# Mutations in a nanobody against a Micrococcales YCII-related protein

The target is a YCII-related domain-containing protein from Micrococcales, and the sequence used here may be just one domain of it.

Target sequence: MALFAVQYTYTDDADLVATFRPEHREFLSALHAEGTLLLSGPLGGTPGGLLVLTAESDAAALAALDADPFLRESVIVDRVAREWTVVIGEVPGA

Starting nanobody (VHH): DVQLQASGGGSVQAGGSLRLSCVASQNVESFKVLGWYRQVPGSQRERVALIIKDKLRYAGSVEGRFTISRDNAKNSIYLQMNNLKPEDSAVYYCRAIDDDSYWGQGTQVTVSS

Here is the predicted structure of the unmutated complex.
């Protein structure tokens, strides 16, 4: 198991994002409660989000997120998973 | 409790048209979101079309071919599907969202080449 940073890029359709944000947060809260998702939050600037989770690989990190309602509703227009190594500081629960 | 009844599915040849209907048990004006989704076996449901307030949104694969609409007097939501392709074959579900989300039972669309 390693840490992965997953960056979401969202549609610029702010109404679509706002409409499905509750389902999205409910999904992420469940993933957090089971220990897979450690951190999640919106990014400034271009609409998007950053997620930090544990997985066996970048493919597994994305697979753990495949049920995100933001993906079904095309709020997410791109996502990238990259292995992340903490050099300074610490991630709670990691 | 809100009930949605979808109908209008069937078999057509590629290039054909179908119109799906969904009758709601309450005023469709009361919902924040109205939509149509589709699902093939073994896959997750795919968004096809939405009405959010007065704005319409479509999946890229159906844009220009499908039209979502509503008829408030009939408490109904429609999906006009033109120039159908075999890739459009799926069970189609209507959806309505207020504070809760409600799904219709689905109607099968089969497009043969």

The site is mostly helical and rich in acids. One stretch of the target presents D13, D15 and E23 alongside T19 and the hydrophobic L16 and F20, while another presents R72, E73 and S74.

In the starting model, binder L50 and I97 meet target F20, and binder I52 meets T19. The binder's K55, R57 and R95 form salt bridges with the acids, and its framework residues Y37 and R47 hold the stretch around E73. Numbering is sequential along each chain and follows no antibody scheme.

All structures and binding outcomes here are computed predictions, not measured results. Each variant is built on and compared with the reference, meaning the best design so far.

## K53→W

K53→W, in CDR2, scores below the starting design. The lysine has no lasting contact with the target, and with tryptophan the nanobody cannot be placed reliably, so the contacts offer no explanation. K53 stays.

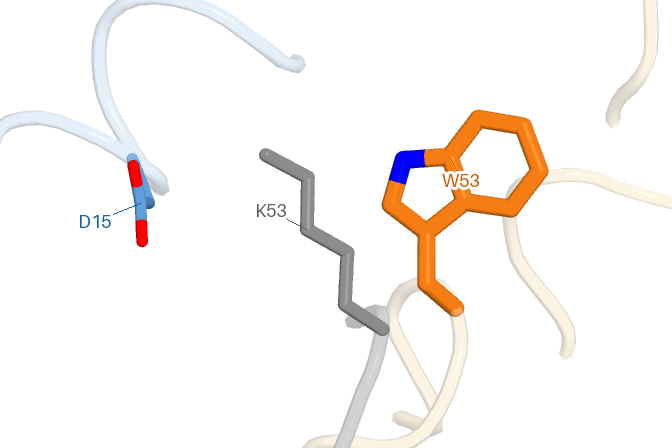
Binder mutation K53→W near target D15, with the old side chain in gray, the new one in orange and target residues in blue. Here and below, any dashes link polar atoms that lie close in one sampled model; only those that persist from model to model count as bonds in the text.

## L50→V

The predicted effect of L50→V in CDR2 is neutral, and the reference keeps leucine. The shorter valine no longer reaches target F20, while binder R47 gains a backbone-to-backbone hydrogen bond with target R72. The loss and the gain may offset each other.

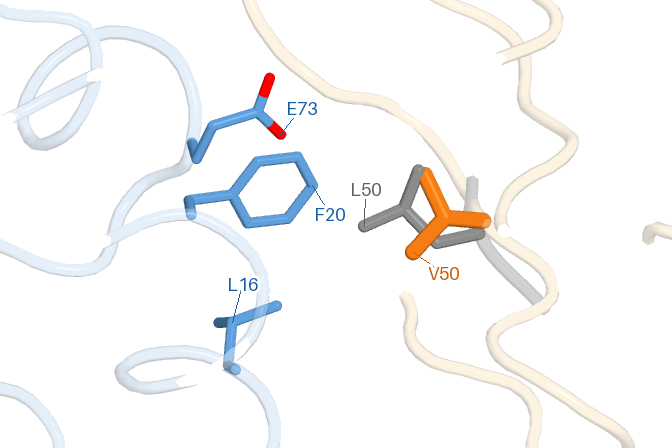
L50→V with target L16, F20 and E73.

## I52→H/R57→K

The CDR2 pair I52→H/R57→K is favored by the calculation and becomes the reference. Where isoleucine simply rests against target T19, histidine hydrogen-bonds to it and lies against D15 and L16. Binder position 57 trades its salt bridges with D13 and D15 for contact with L16, and binder L50 loses touch with F20.

A ring with polar nitrogens plausibly suits this partly polar, partly hydrophobic patch, but the gain cannot be assigned to either mutation alone.

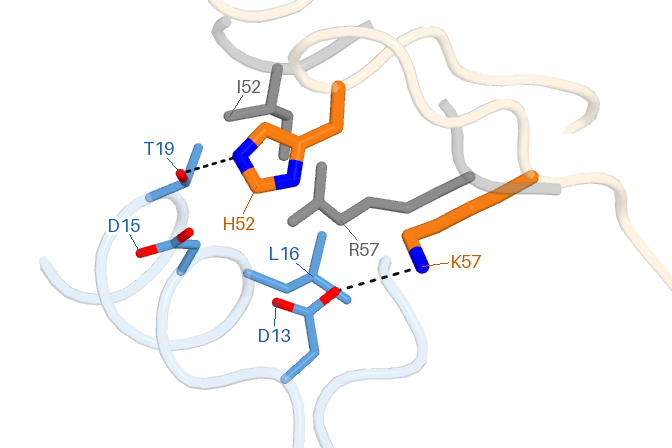
I52→H/R57→K with target D13, D15, L16 and T19.

## V33→A

V33→A, in CDR1, scores far above the reference and is carried forward. Valine only grazes target T19 and F20, and alanine makes no steady contact in this model. The gains appear at other binder positions: L50 returns to F20, and H52 settles against T19. Trimming the branched side chain probably lets these neighbors sit closer to the target helix.

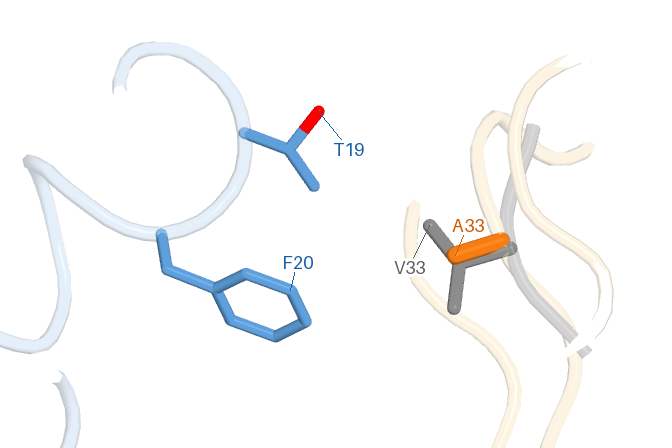
V33→A with target T19 and F20.

## L50→Y

L50→Y is expected to hurt binding badly and is not kept. Leucine sits against target F20, whereas the tyrosine variant yields no trustworthy model of the complex. A large ring tipped with a hydroxyl may be more than this space can take.

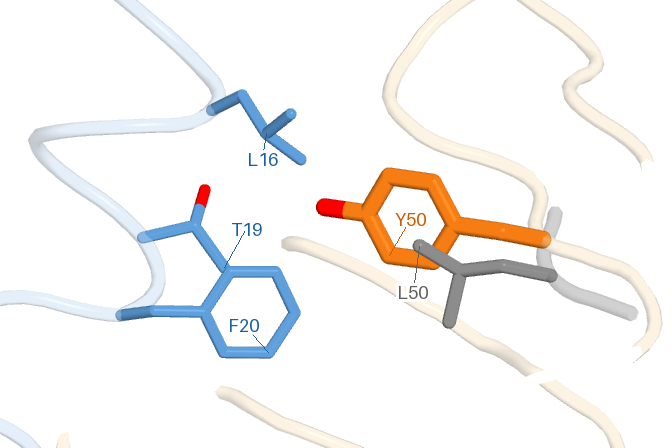
L50→Y with target L16, T19 and F20.

## D99→S

In CDR3, D99→S scores level with the reference, which stays as it is. Neither residue holds a contact with the target. Removing a negative charge might seem useful against an acidic site, but this one is apparently too far away to matter.

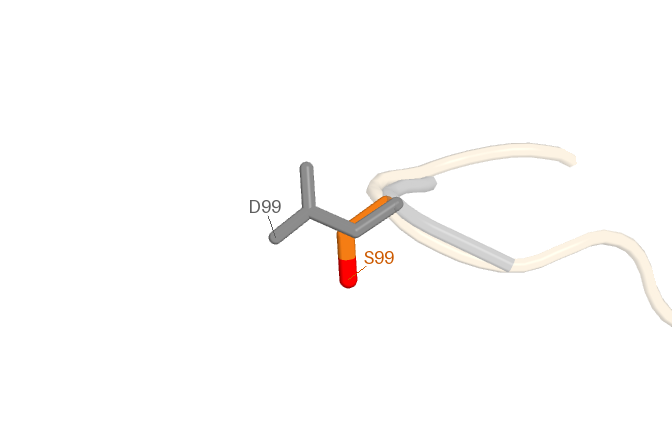
D99→S, with no target residue close enough to be drawn.

## L50→F

The calculation disfavors L50→F, so leucine remains. Phenylalanine still meets target F20, but binder K57 loses its contact with L16. The ring adds no new partner, and its bulk may disturb how the rest of CDR2 sits.

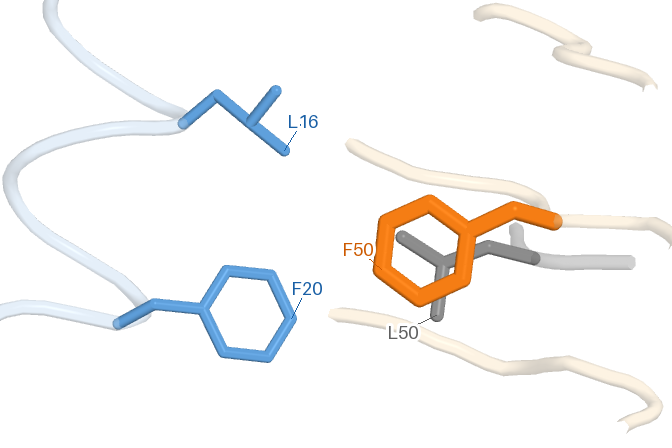
L50→F with target L16 and F20.

## R95→N

R95→N, in CDR3, has a positive predicted effect and joins the reference. Arginine forms salt bridges with target E23 and E73, but also lies near the like charge of target R72. Asparagine has no steady partner. Elsewhere, binder framework residues Q44 and W103 gain contacts with D66 and R72 respectively, while binder K57 leaves L16.

Relief from repulsion and a closer approach of the framework seem to outweigh the lost salt bridges. A charged residue has to be judged against all of its neighbors.

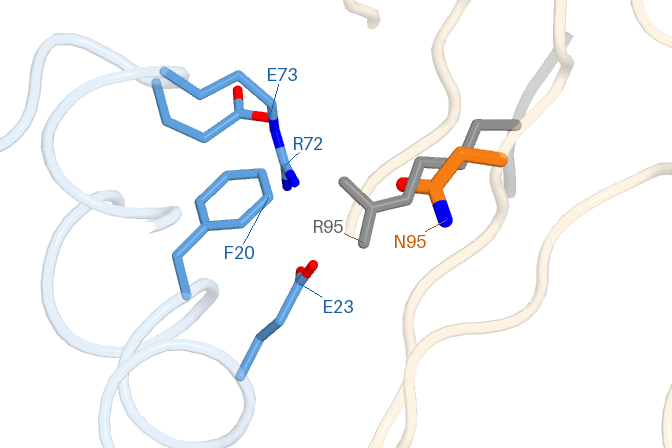
R95→N with target F20, E23, R72 and E73.

## S101→Q

S101→Q, also in CDR3, scores far below the reference and is dropped. Serine lightly brushes target E23, and with glutamine the binding arrangement becomes uncertain. The longer side chain may lack room beside the helix.

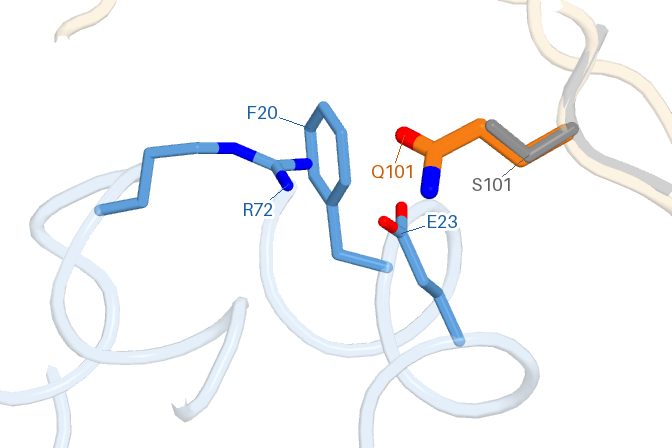
S101→Q laid onto the earlier design's pose, with target F20, E23 and R72.

## A33→F/K53→Y

Together, A33→F/K53→Y are strongly disfavored by the calculation, and neither is kept. In the current reference, binder A33 skims target T19 and F20, and binder K53 now rests against D15. The variant has no dependable placement. Phenylalanine could crowd the space that V33→A opens, although the tyrosine may also contribute, given the earlier result with tryptophan at 53.

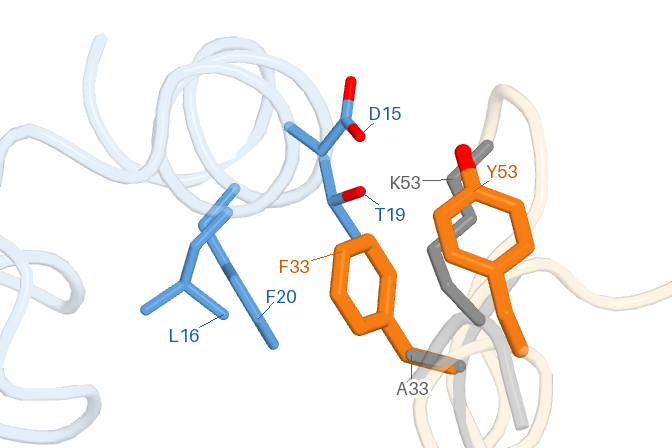
A33→F/K53→Y laid onto the earlier design's pose, with target D15, L16, T19 and F20.

## I97→V

I97→V in CDR3 is expected to help, and it enters the reference. Both side chains lie against target F20, so the contacts do not explain the gain. Valine, one carbon smaller, may keep the hydrophobic contact with an easier fit.

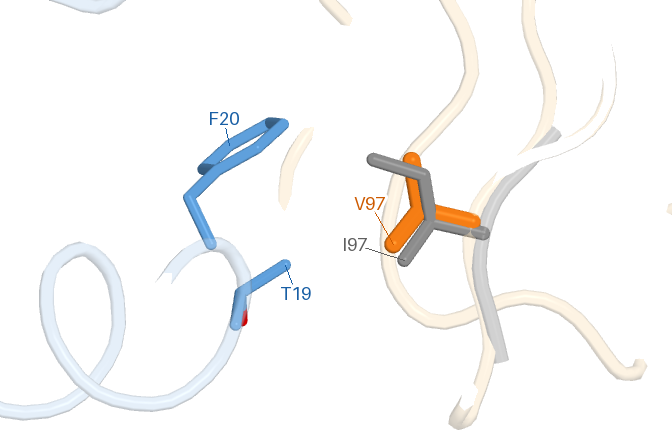
I97→V with target T19 and F20.

## K32→F/K55→R

For K32→F/K55→R, spanning CDR1 and CDR2, the predicted effect is strongly negative, and both lysines stay. In the reference, binder K32 has only a glancing contact with target T19, and K55 no longer has a steady partner. The variant cannot be positioned with confidence. Replacing a charge with an aromatic ring is the larger chemical change, but neither mutation is tested alone.

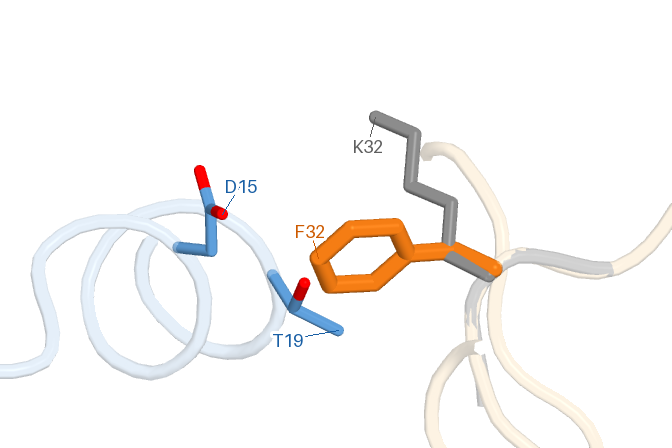
K32→F laid onto the earlier design's pose, with target D15 and T19.

## L50→F/V97→P

L50→F/V97→P scores far below the reference and is set aside. It alters both binder residues that sit against target F20, and no reliable complex emerges. L50→F is already unfavorable alone in an earlier reference. Proline, which restricts the backbone and lacks an amide hydrogen, may also distort CDR3.

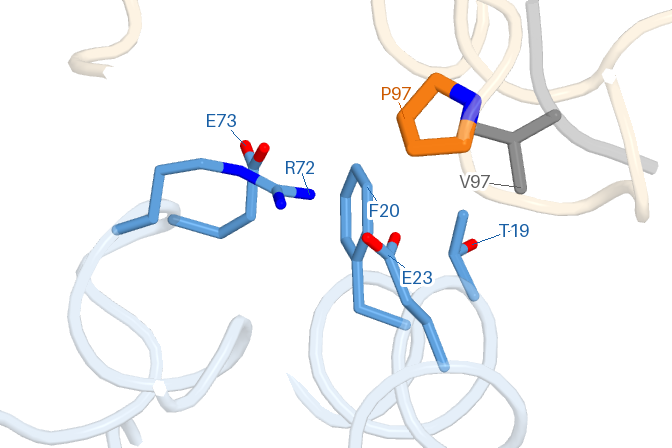
V97→P laid onto the earlier design's pose, with target T19, F20, E23, R72 and E73.

## S101→L

S101→L is expected to hurt considerably, so serine is retained. In the present reference, serine sits against target E23 and hydrogen-bonds to it. Leucine cannot make that bond, and it touches P22, E23 and E26 in a shifted pose.

Binder Y37 leaves target R72 and E73 to hydrogen-bond with E23, and binder R47 ends up near the like charge of R72. Leucine's wider reach appears to come at the expense of the framework's hold on the target.

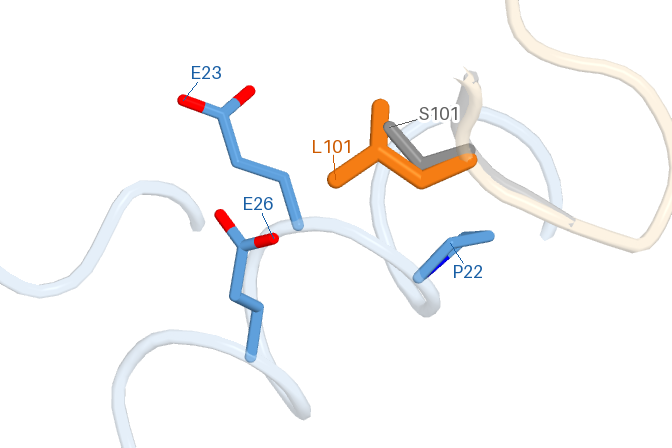
S101→L with the old binder laid onto the new pose, showing target P22, E23 and E26.

## A33→T/L50→F

A33→T/L50→F is heavily disfavored by the calculation, and the reference is unchanged. Binder A33 lies at the edge of target T19 and F20, with L50 against F20, but the variant's pose is too uncertain to read. Threonine restores a branched shape like the original valine, so both mutations may crowd the same patch. Their shares cannot be separated.

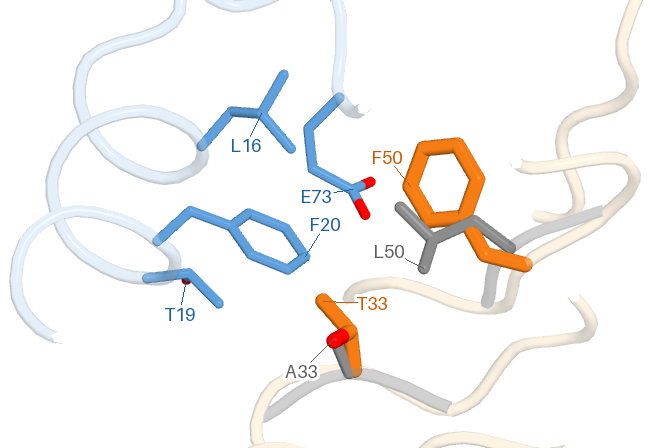
A33→T/L50→F laid onto the earlier design's pose, with target L16, T19, F20 and E73.

## H52→T

H52→T in CDR2 has a negative predicted effect and is not adopted. Histidine covers target D15, L16 and T19 and hydrogen-bonds to T19, whereas threonine only just reaches L16. Binder K53 also loses D15. A salt bridge from binder K55 to D13 and a contact from K57 to L16 do not make up the difference, which suggests that histidine's reach and hydrogen bond matter in their own right.

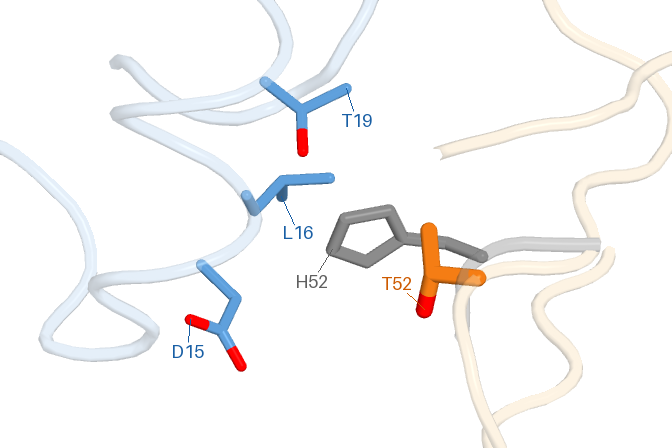
H52→T with target D15, L16 and T19.

## The design with V33→A/I52→H/R57→K/R95→N/I97→V

The best design overall carries these five mutations. It scores far above the starting nanobody, and its interface is predicted with confidence.

Final sequence: DVQLQASGGGSVQAGGSLRLSCVASQNVESFKALGWYRQVPGSQRERVALIHKDKLKYAGSVEGRFTISRDNAKNSIYLQMNNLKPEDSAVYYCNAVDDDSYWGQGTQVTVSS

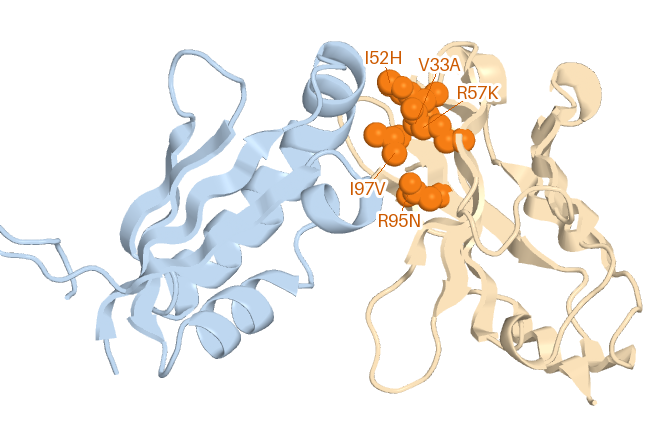
The whole final complex, with the target in pale blue, the binder in pale orange and the side chains that differ from the start as orange spheres.

## What this target wants from a binder

The predictions favor modest aliphatic side chains around target F20: leucine at binder position 50 and valine at 97, with a small alanine at 33. Along the same helix, they favor histidine at 52 to span D15, L16 and T19, and a small hydrogen-bonding serine at 101 facing E23. Binder K53 adds a contact with D15.

The framework carries the rest of the modelled interface. Binder Y37 hydrogen-bonds to target E73, R47 forms a salt bridge with it, Y37 and W103 lie against R72, and Q44 meets D66 and A67. Near target R72, neutral asparagine at binder position 95 is preferred to arginine, even at the cost of salt bridges.

The main thing the predictions advise against is added bulk facing the helix. Aromatic rings at 50, tryptophan at 53, and glutamine or leucine at 101 are all disfavored as single mutations. Larger residues at 33, K32→F, K55→R and proline at 97 are suspect too, though they appear only in pairs. Smaller is not always favored, since valine at 50 gains nothing and threonine at 52 scores below histidine.